The target is a DUF3892 domain-containing protein from Methanobacterium.

Target sequence: MEIDRINYWISEVCIKDGHIHSVRLYRDSELAYGLDQTWTVQQVIDTINKGYNINTIVNVKGRWVSGARVKIMTIGGTSYITTERDESAPDNLENLPKF

Starting minibinder sequence: QKPDITVQAFGSDNGVAMIMVRVGDQTMLVFAKPDPDSDDDDRFVLTDVDGNERTFTRATESEAQVFAREIAEAIAAQ

All structures and binding outcomes here are computed predictions, judged by a model's score for the interface, rather than measurements.

The first candidate makes two binder substitutions, Phe31Leu and Arg58Lys. Phe31, on strand 4, rests against target Trp9, Arg27, Asp28, Ala32 and Tyr33, while loop residue Arg58 lies near the like-charged target Arg63. By the score the candidate is inferior to the starting design, which remains the running best. No reliable pose emerges. Leucine may cover this broad patch less well than a ring, but the substitutions are not separated.

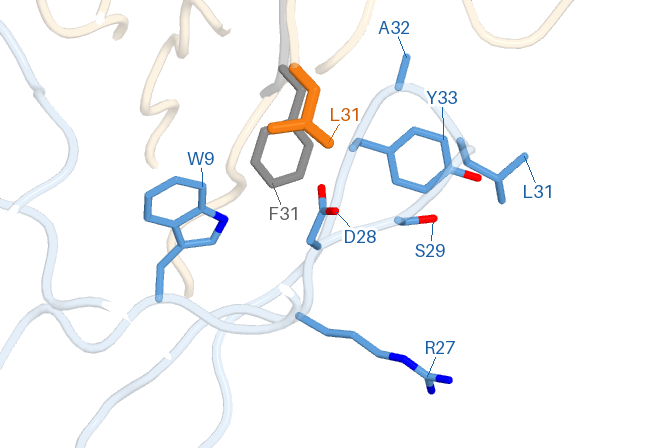
Phe31Leu near target Trp9, Arg27, Asp28 and Tyr33, with the old side chain gray, the new one orange and target residues blue. Only one of the repeated predictions is pictured each time, with dashes for its possible hydrogen bonds; the description keeps to bonds found in a majority of the models.

Met18Phe and Val23Ile both alter strand 3, where Met18 contacts target Trp9 and Ile57 and Val23 has no lasting partner. The pair scores as superior and is carried forward. Phe18 keeps both contacts and adds target Trp64 and Val65, while Ile23 grazes target Leu35. An aromatic ring plausibly fills this hydrophobic patch better, though the credit may be shared.

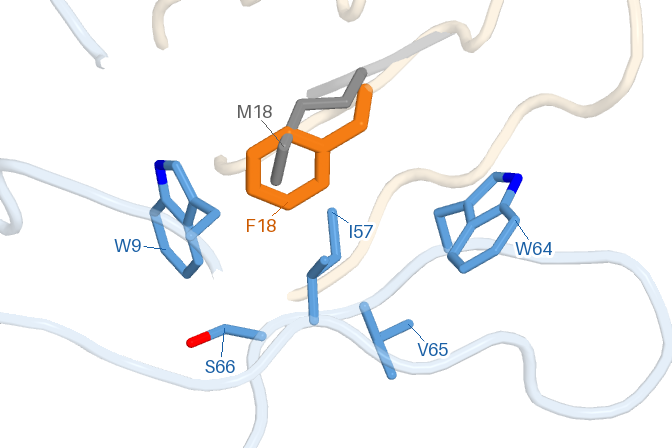
Met18Phe among target Trp9, Ile57, Trp64 and Val65.

The next candidate combines Thr27Ser and Ile75Val. Thr27, on strand 4, lies against target Tyr26 and hydrogen-bonds to target Asp36, and the helix residue Ile75 meets target Tyr33. It is superior by the score and becomes the running best. Ser27 preserves the threonine's interactions and Val75 adds target Leu35, although binder Glu61 loses its salt bridge to target Arg63. Smaller side chains may let the surfaces settle closer.

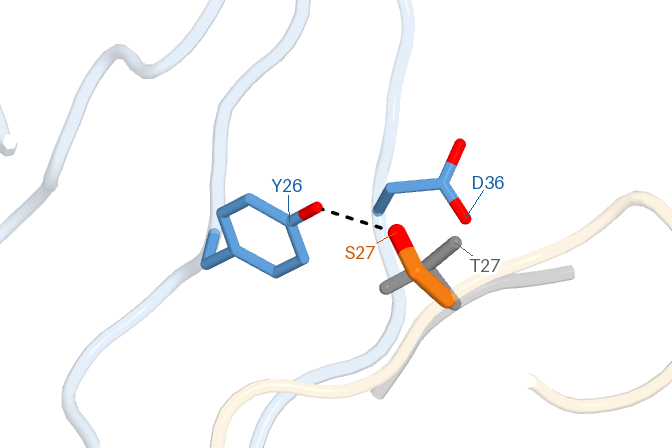
Thr27Ser beside target Tyr26 and Asp36.

Val30Ser and Phe31Ile change neighbors on strand 4. Val30 only brushes target Ala32 and Tyr33, whereas Phe31 spans the patch around target Trp9 and pairs its backbone with target Ala32. The score rates this candidate far inferior, and it is dropped. Its pose is uncertain. Loss of the ring or weakening of the strand by serine could be responsible.

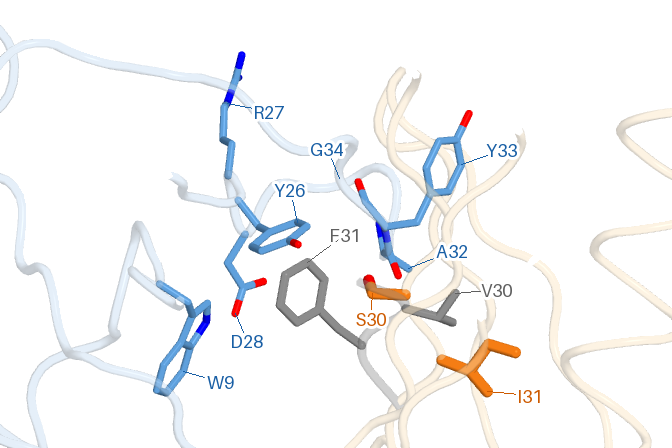
Phe31Ile and Val30Ser, overlaid on the earlier design's pose, near target Trp9, Ala32 and Tyr33.

Val30Ile alone enlarges the side chain that skims target Ala32 and Tyr33. The score is essentially unchanged, so valine stays. Isoleucine makes the same marginal contacts, suggesting that its extra carbon finds little to bury.

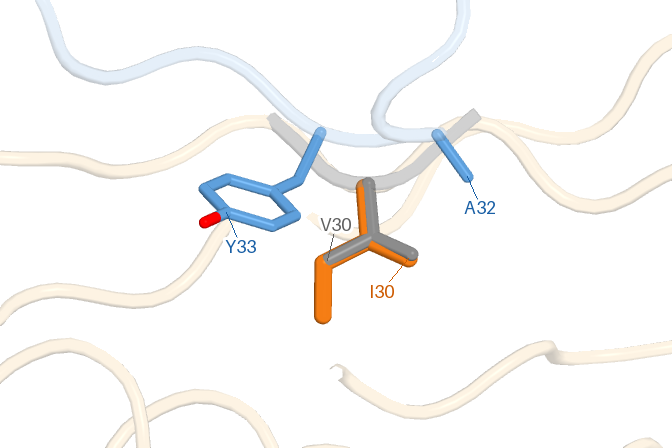
Val30Ile beside target Ala32 and Tyr33.

Lys33Arg replaces a strand 4 lysine that forms a salt bridge with target Asp28 and sits near the positive target Arg5. This candidate scores level with the running best and is not adopted. Arginine reproduces both the attraction and the repulsion, with no new contact.

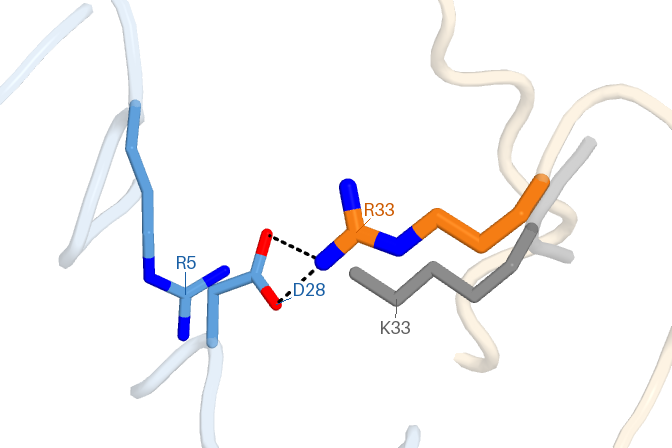
Lys33Arg with target Arg5 and Asp28.

Val16His and Gln26Arg follow. Val16, on strand 3, has no consistent contact, and Gln26, on strand 4, lightly touches target Leu35 and Asp36. The result is far superior by the score, and both are retained. His16 lies against target Trp9 and Ser66, and Arg26 forms a salt bridge and a hydrogen bond with target Asp36. In the binder's loop, Gln8 gains a hydrogen bond to target Trp64, while Ala9 and Phe10 engage target Arg63. Charge pairing and added ring contact probably both help.

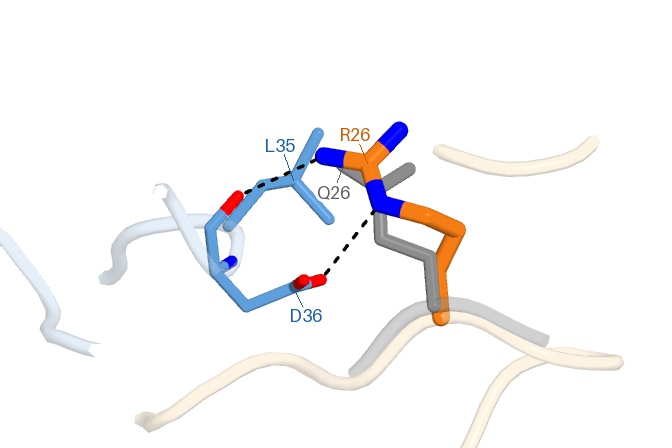
Gln26Arg beside target Leu35 and Asp36.

Phe18Trp is paired with Met28Leu. Phe18 now contacts target Trp9, Ile57, Val65 and Ser66, and Met28, on strand 4, covers target Tyr33 and Leu35. The candidate proves far inferior by the score and is set aside. Trp18 adds target Trp64 and Leu28 adds target Gly34, but the loop's hydrogen bonds to target Arg63 and Trp64 disappear. The larger ring may displace that loop.

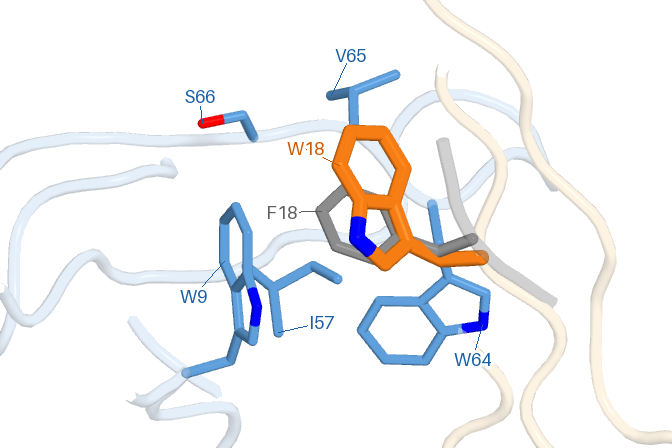
Phe18Trp among target Trp9, Ile57, Trp64 and Val65.

Ala9Gly removes the loop methyl group that rests on target Arg63. It scores as inferior, and alanine is kept. Gly9 only grazes target Gly62 and Trp64, and the loop trades its hydrogen bonds for new backbone ones with target Trp64. Lost packing and greater flexibility are likely costs.

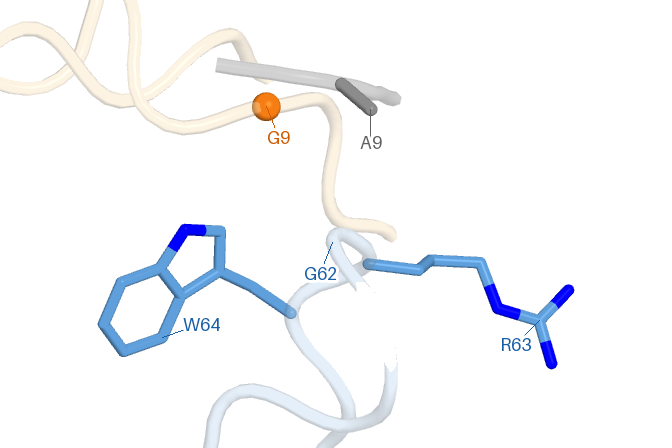
Ala9Gly near target Gly62, Arg63 and Trp64.

In the candidate with Phe10Tyr and Thr47Ile, the original Phe10 makes a backbone-mediated hydrogen bond with target Arg63, and Thr47, on strand 5, skims target Leu31 and Ala32. The score places it far below the running best, which stands. Tyr10 has no stable contact, and Ile47 merely brushes target Ala32. Binder Ala9 leaves target Arg63, and binder Asp13 loses its hydrogen bonds to target Ser66, suggesting that this edge of the interface loosens.

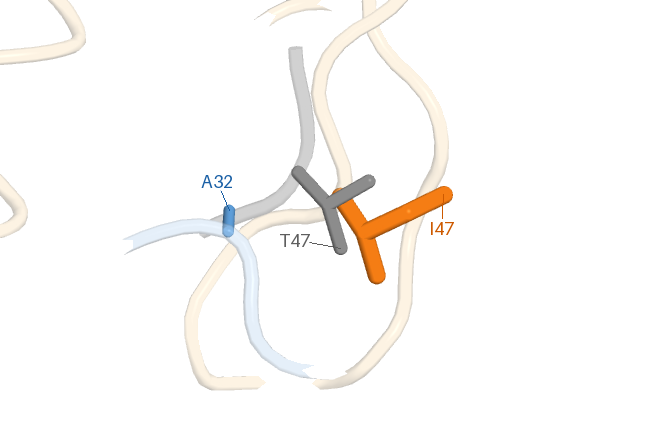
Thr47Ile beside target Ala32.

Phe18Thr and Leu29Thr replace two residues that both contact target Trp9 and Ile57. Leu29, on strand 4, also meets target Tyr26 and pairs its backbone with target Gly34. Far inferior by the score, the candidate is discarded. It has no dependable pose, probably because two small polar side chains leave the hydrophobic center poorly covered.

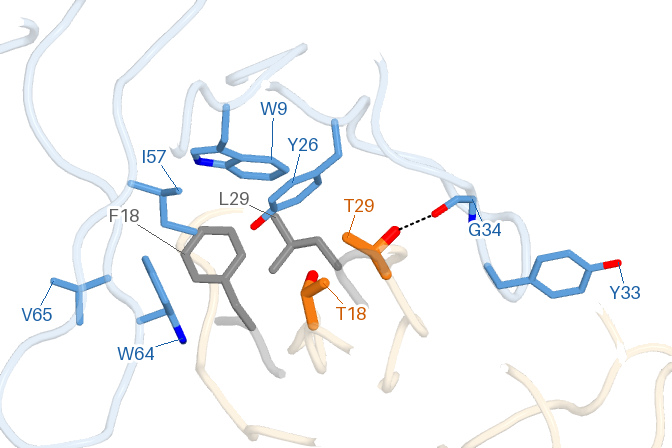
Leu29Thr and Phe18Thr near target Trp9, Tyr26 and Ile57.

Lys33Arg returns, now in a binder carrying His16 and Arg26, where the lysine still bridges to target Asp28. Here it is superior by the score and joins the running best. Arg33 keeps the salt bridge, hydrogen-bonds to the backbone of target Ser29 and rests on target Ala32. These gains appear to outweigh its proximity to target Arg5 and the loss of binder Asp13's hydrogen bonds to target Ser66. The value of this substitution thus seems to depend on its background.

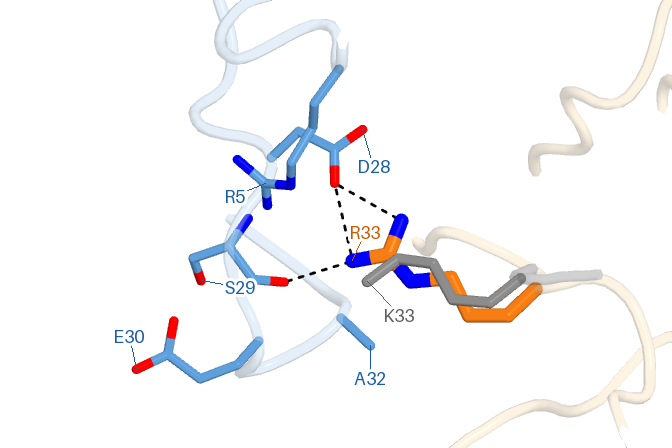
Lys33Arg near target Arg5, Asp28, Ser29 and Ala32.

Ser12Met lengthens a strand 2 residue that lightly touches target Trp64 and Val65. The outcome is a far inferior score, so serine remains. Met12 finds no steady partner, and binder His16 and Phe18 both lose target Ser66. A long side chain may shift this part of the sheet.

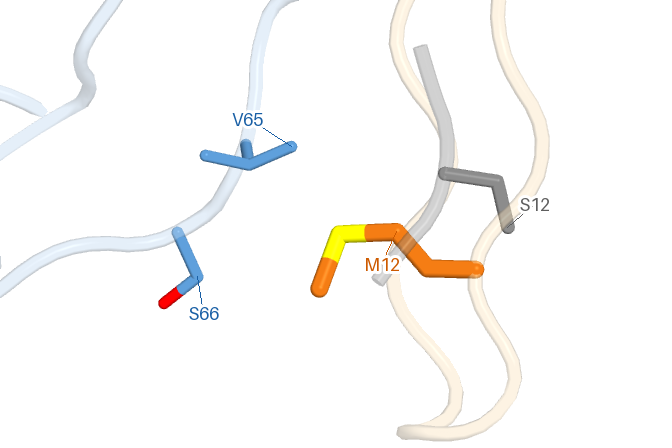
Ser12Met near target Val65 and Ser66.

Ala9Gly and Phe31Ile are then combined, altering the contact with target Arg63 and the ring that spans target Trp9 and Tyr33. This pair is far inferior by the score and is not kept. Gly9 again makes only glancing contacts. Ile31 retains the backbone pairing with target Ala32 but packs only against target Asp28. Glycine was already unfavorable alone, and the missing ring probably adds to the cost.

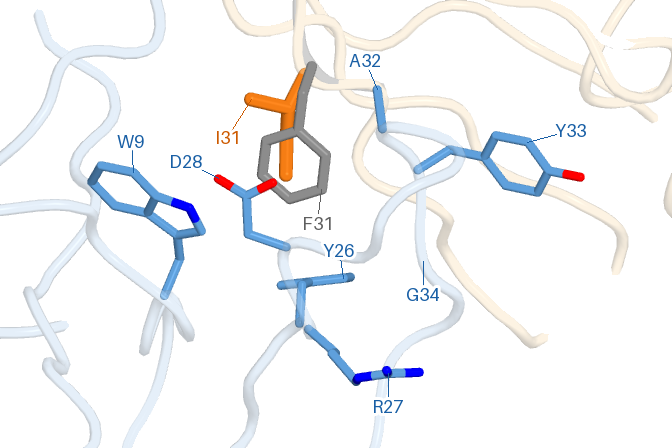
Phe31Ile near target Trp9, Asp28, Ala32 and Tyr33.

Gly11Ala and Phe18Tyr modify a strand 2 glycine that skirts target Arg63, Trp64 and Val65, and the ring over target Trp9 and Ile57. The score again shows a far inferior candidate, leaving the running best in place. Ala11 contacts target Arg63, which binder Ala9 loses. Tyr18 exchanges target Val65 and Ser66 for Trp64, and binder His16 leaves target Trp9. Either added group could crowd the site.

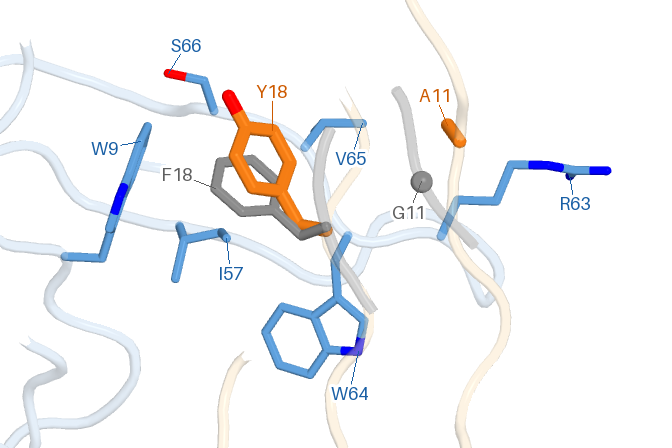
Phe18Tyr and Gly11Ala near target Trp9, Ile57, Arg63 and Trp64.

Ala9Met and Phe18Trp enlarge the residues facing target Arg63 and target Trp9, respectively. Together they score as far inferior and are rejected. Met9 only grazes target Gly62, Trp18 swaps target Ser66 for Trp64, and binder His16 loses target Trp9 and Ser66. Extra bulk seems to disturb neighboring contacts.

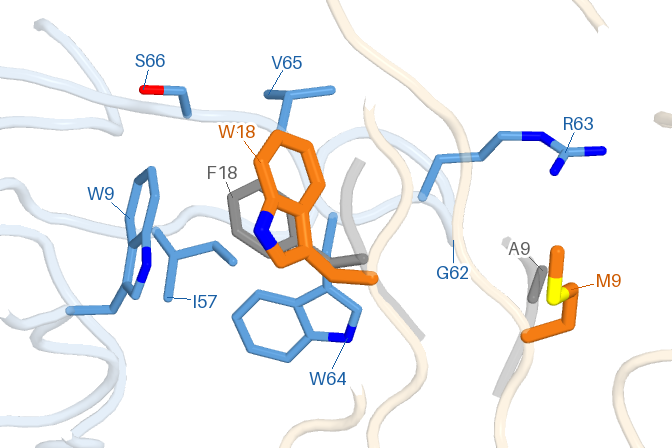
Phe18Trp and Ala9Met near target Trp9, Gly62, Arg63 and Trp64.

Arg33Lys is tested with Asp48Asn. Arg33 engages target Asp28, Ser29 and Ala32, while Asp48, on strand 5, has no regular target contact. By the score the candidate is far inferior and is not carried forward. Lys33 keeps the salt bridge but loses target Ser29 and Ala32, and binder His16 and Phe18 lose target Ser66. The reversion probably explains part of the drop. Asn48 remains out of contact, so the contacts do not explain any role it has.

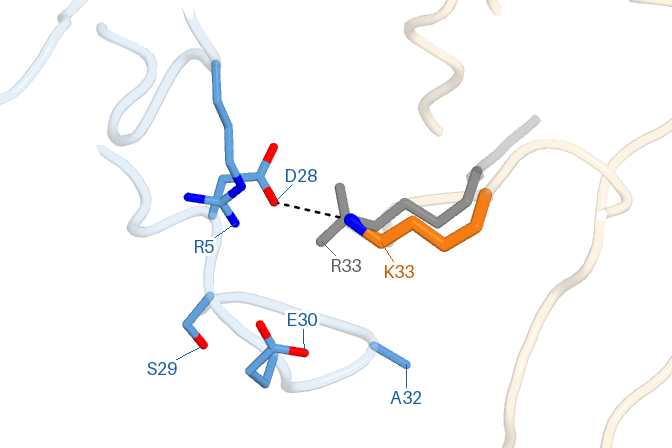
Arg33Lys near target Arg5, Asp28, Ser29 and Ala32.

The overall best design carries Val16His, Met18Phe, Val23Ile, Gln26Arg, Thr27Ser, Lys33Arg and Ile75Val. It is far superior to the start by the score, with a confidently predicted interface.

Final sequence: QKPDITVQAFGSDNGHAFIMVRIGDRSMLVFARPDPDSDDDDRFVLTDVDGNERTFTRATESEAQVFAREIAEAVAAQ

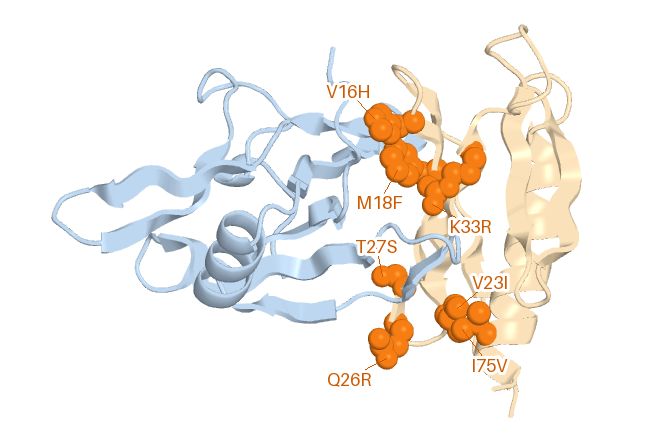
The final complex, with the target pale blue, the binder pale orange and side chains that differ from the start as orange spheres.

The predictions favor a binder whose strand 4 pairs its backbone, at positions 27, 29 and 31, with target Ala32, Gly34 and Asp36. Hydrophobic binder residues form the center: Phe18, Leu29 and Phe31 around target Trp9, Met20 against target Tyr26 and Trp64, and Met28 and Val75 over target Tyr33 and Leu35. At the margins, the favored design places His16 against target Trp9 and Ser66, and arginines at 26 and 33 opposite target Asp36 and Asp28. Binder positions 9, 11 and 12, near target Arg63 to Val65, appear to need small side chains, with alanine preferred to glycine at 9.

The predictions argue against bulk at those small positions, threonines in the hydrophobic center, aliphatic replacements for Phe31, and tyrosine or tryptophan at 18. Only the warnings about Gly9 and Met12 rest on single substitutions, and the others are inferred from paired changes.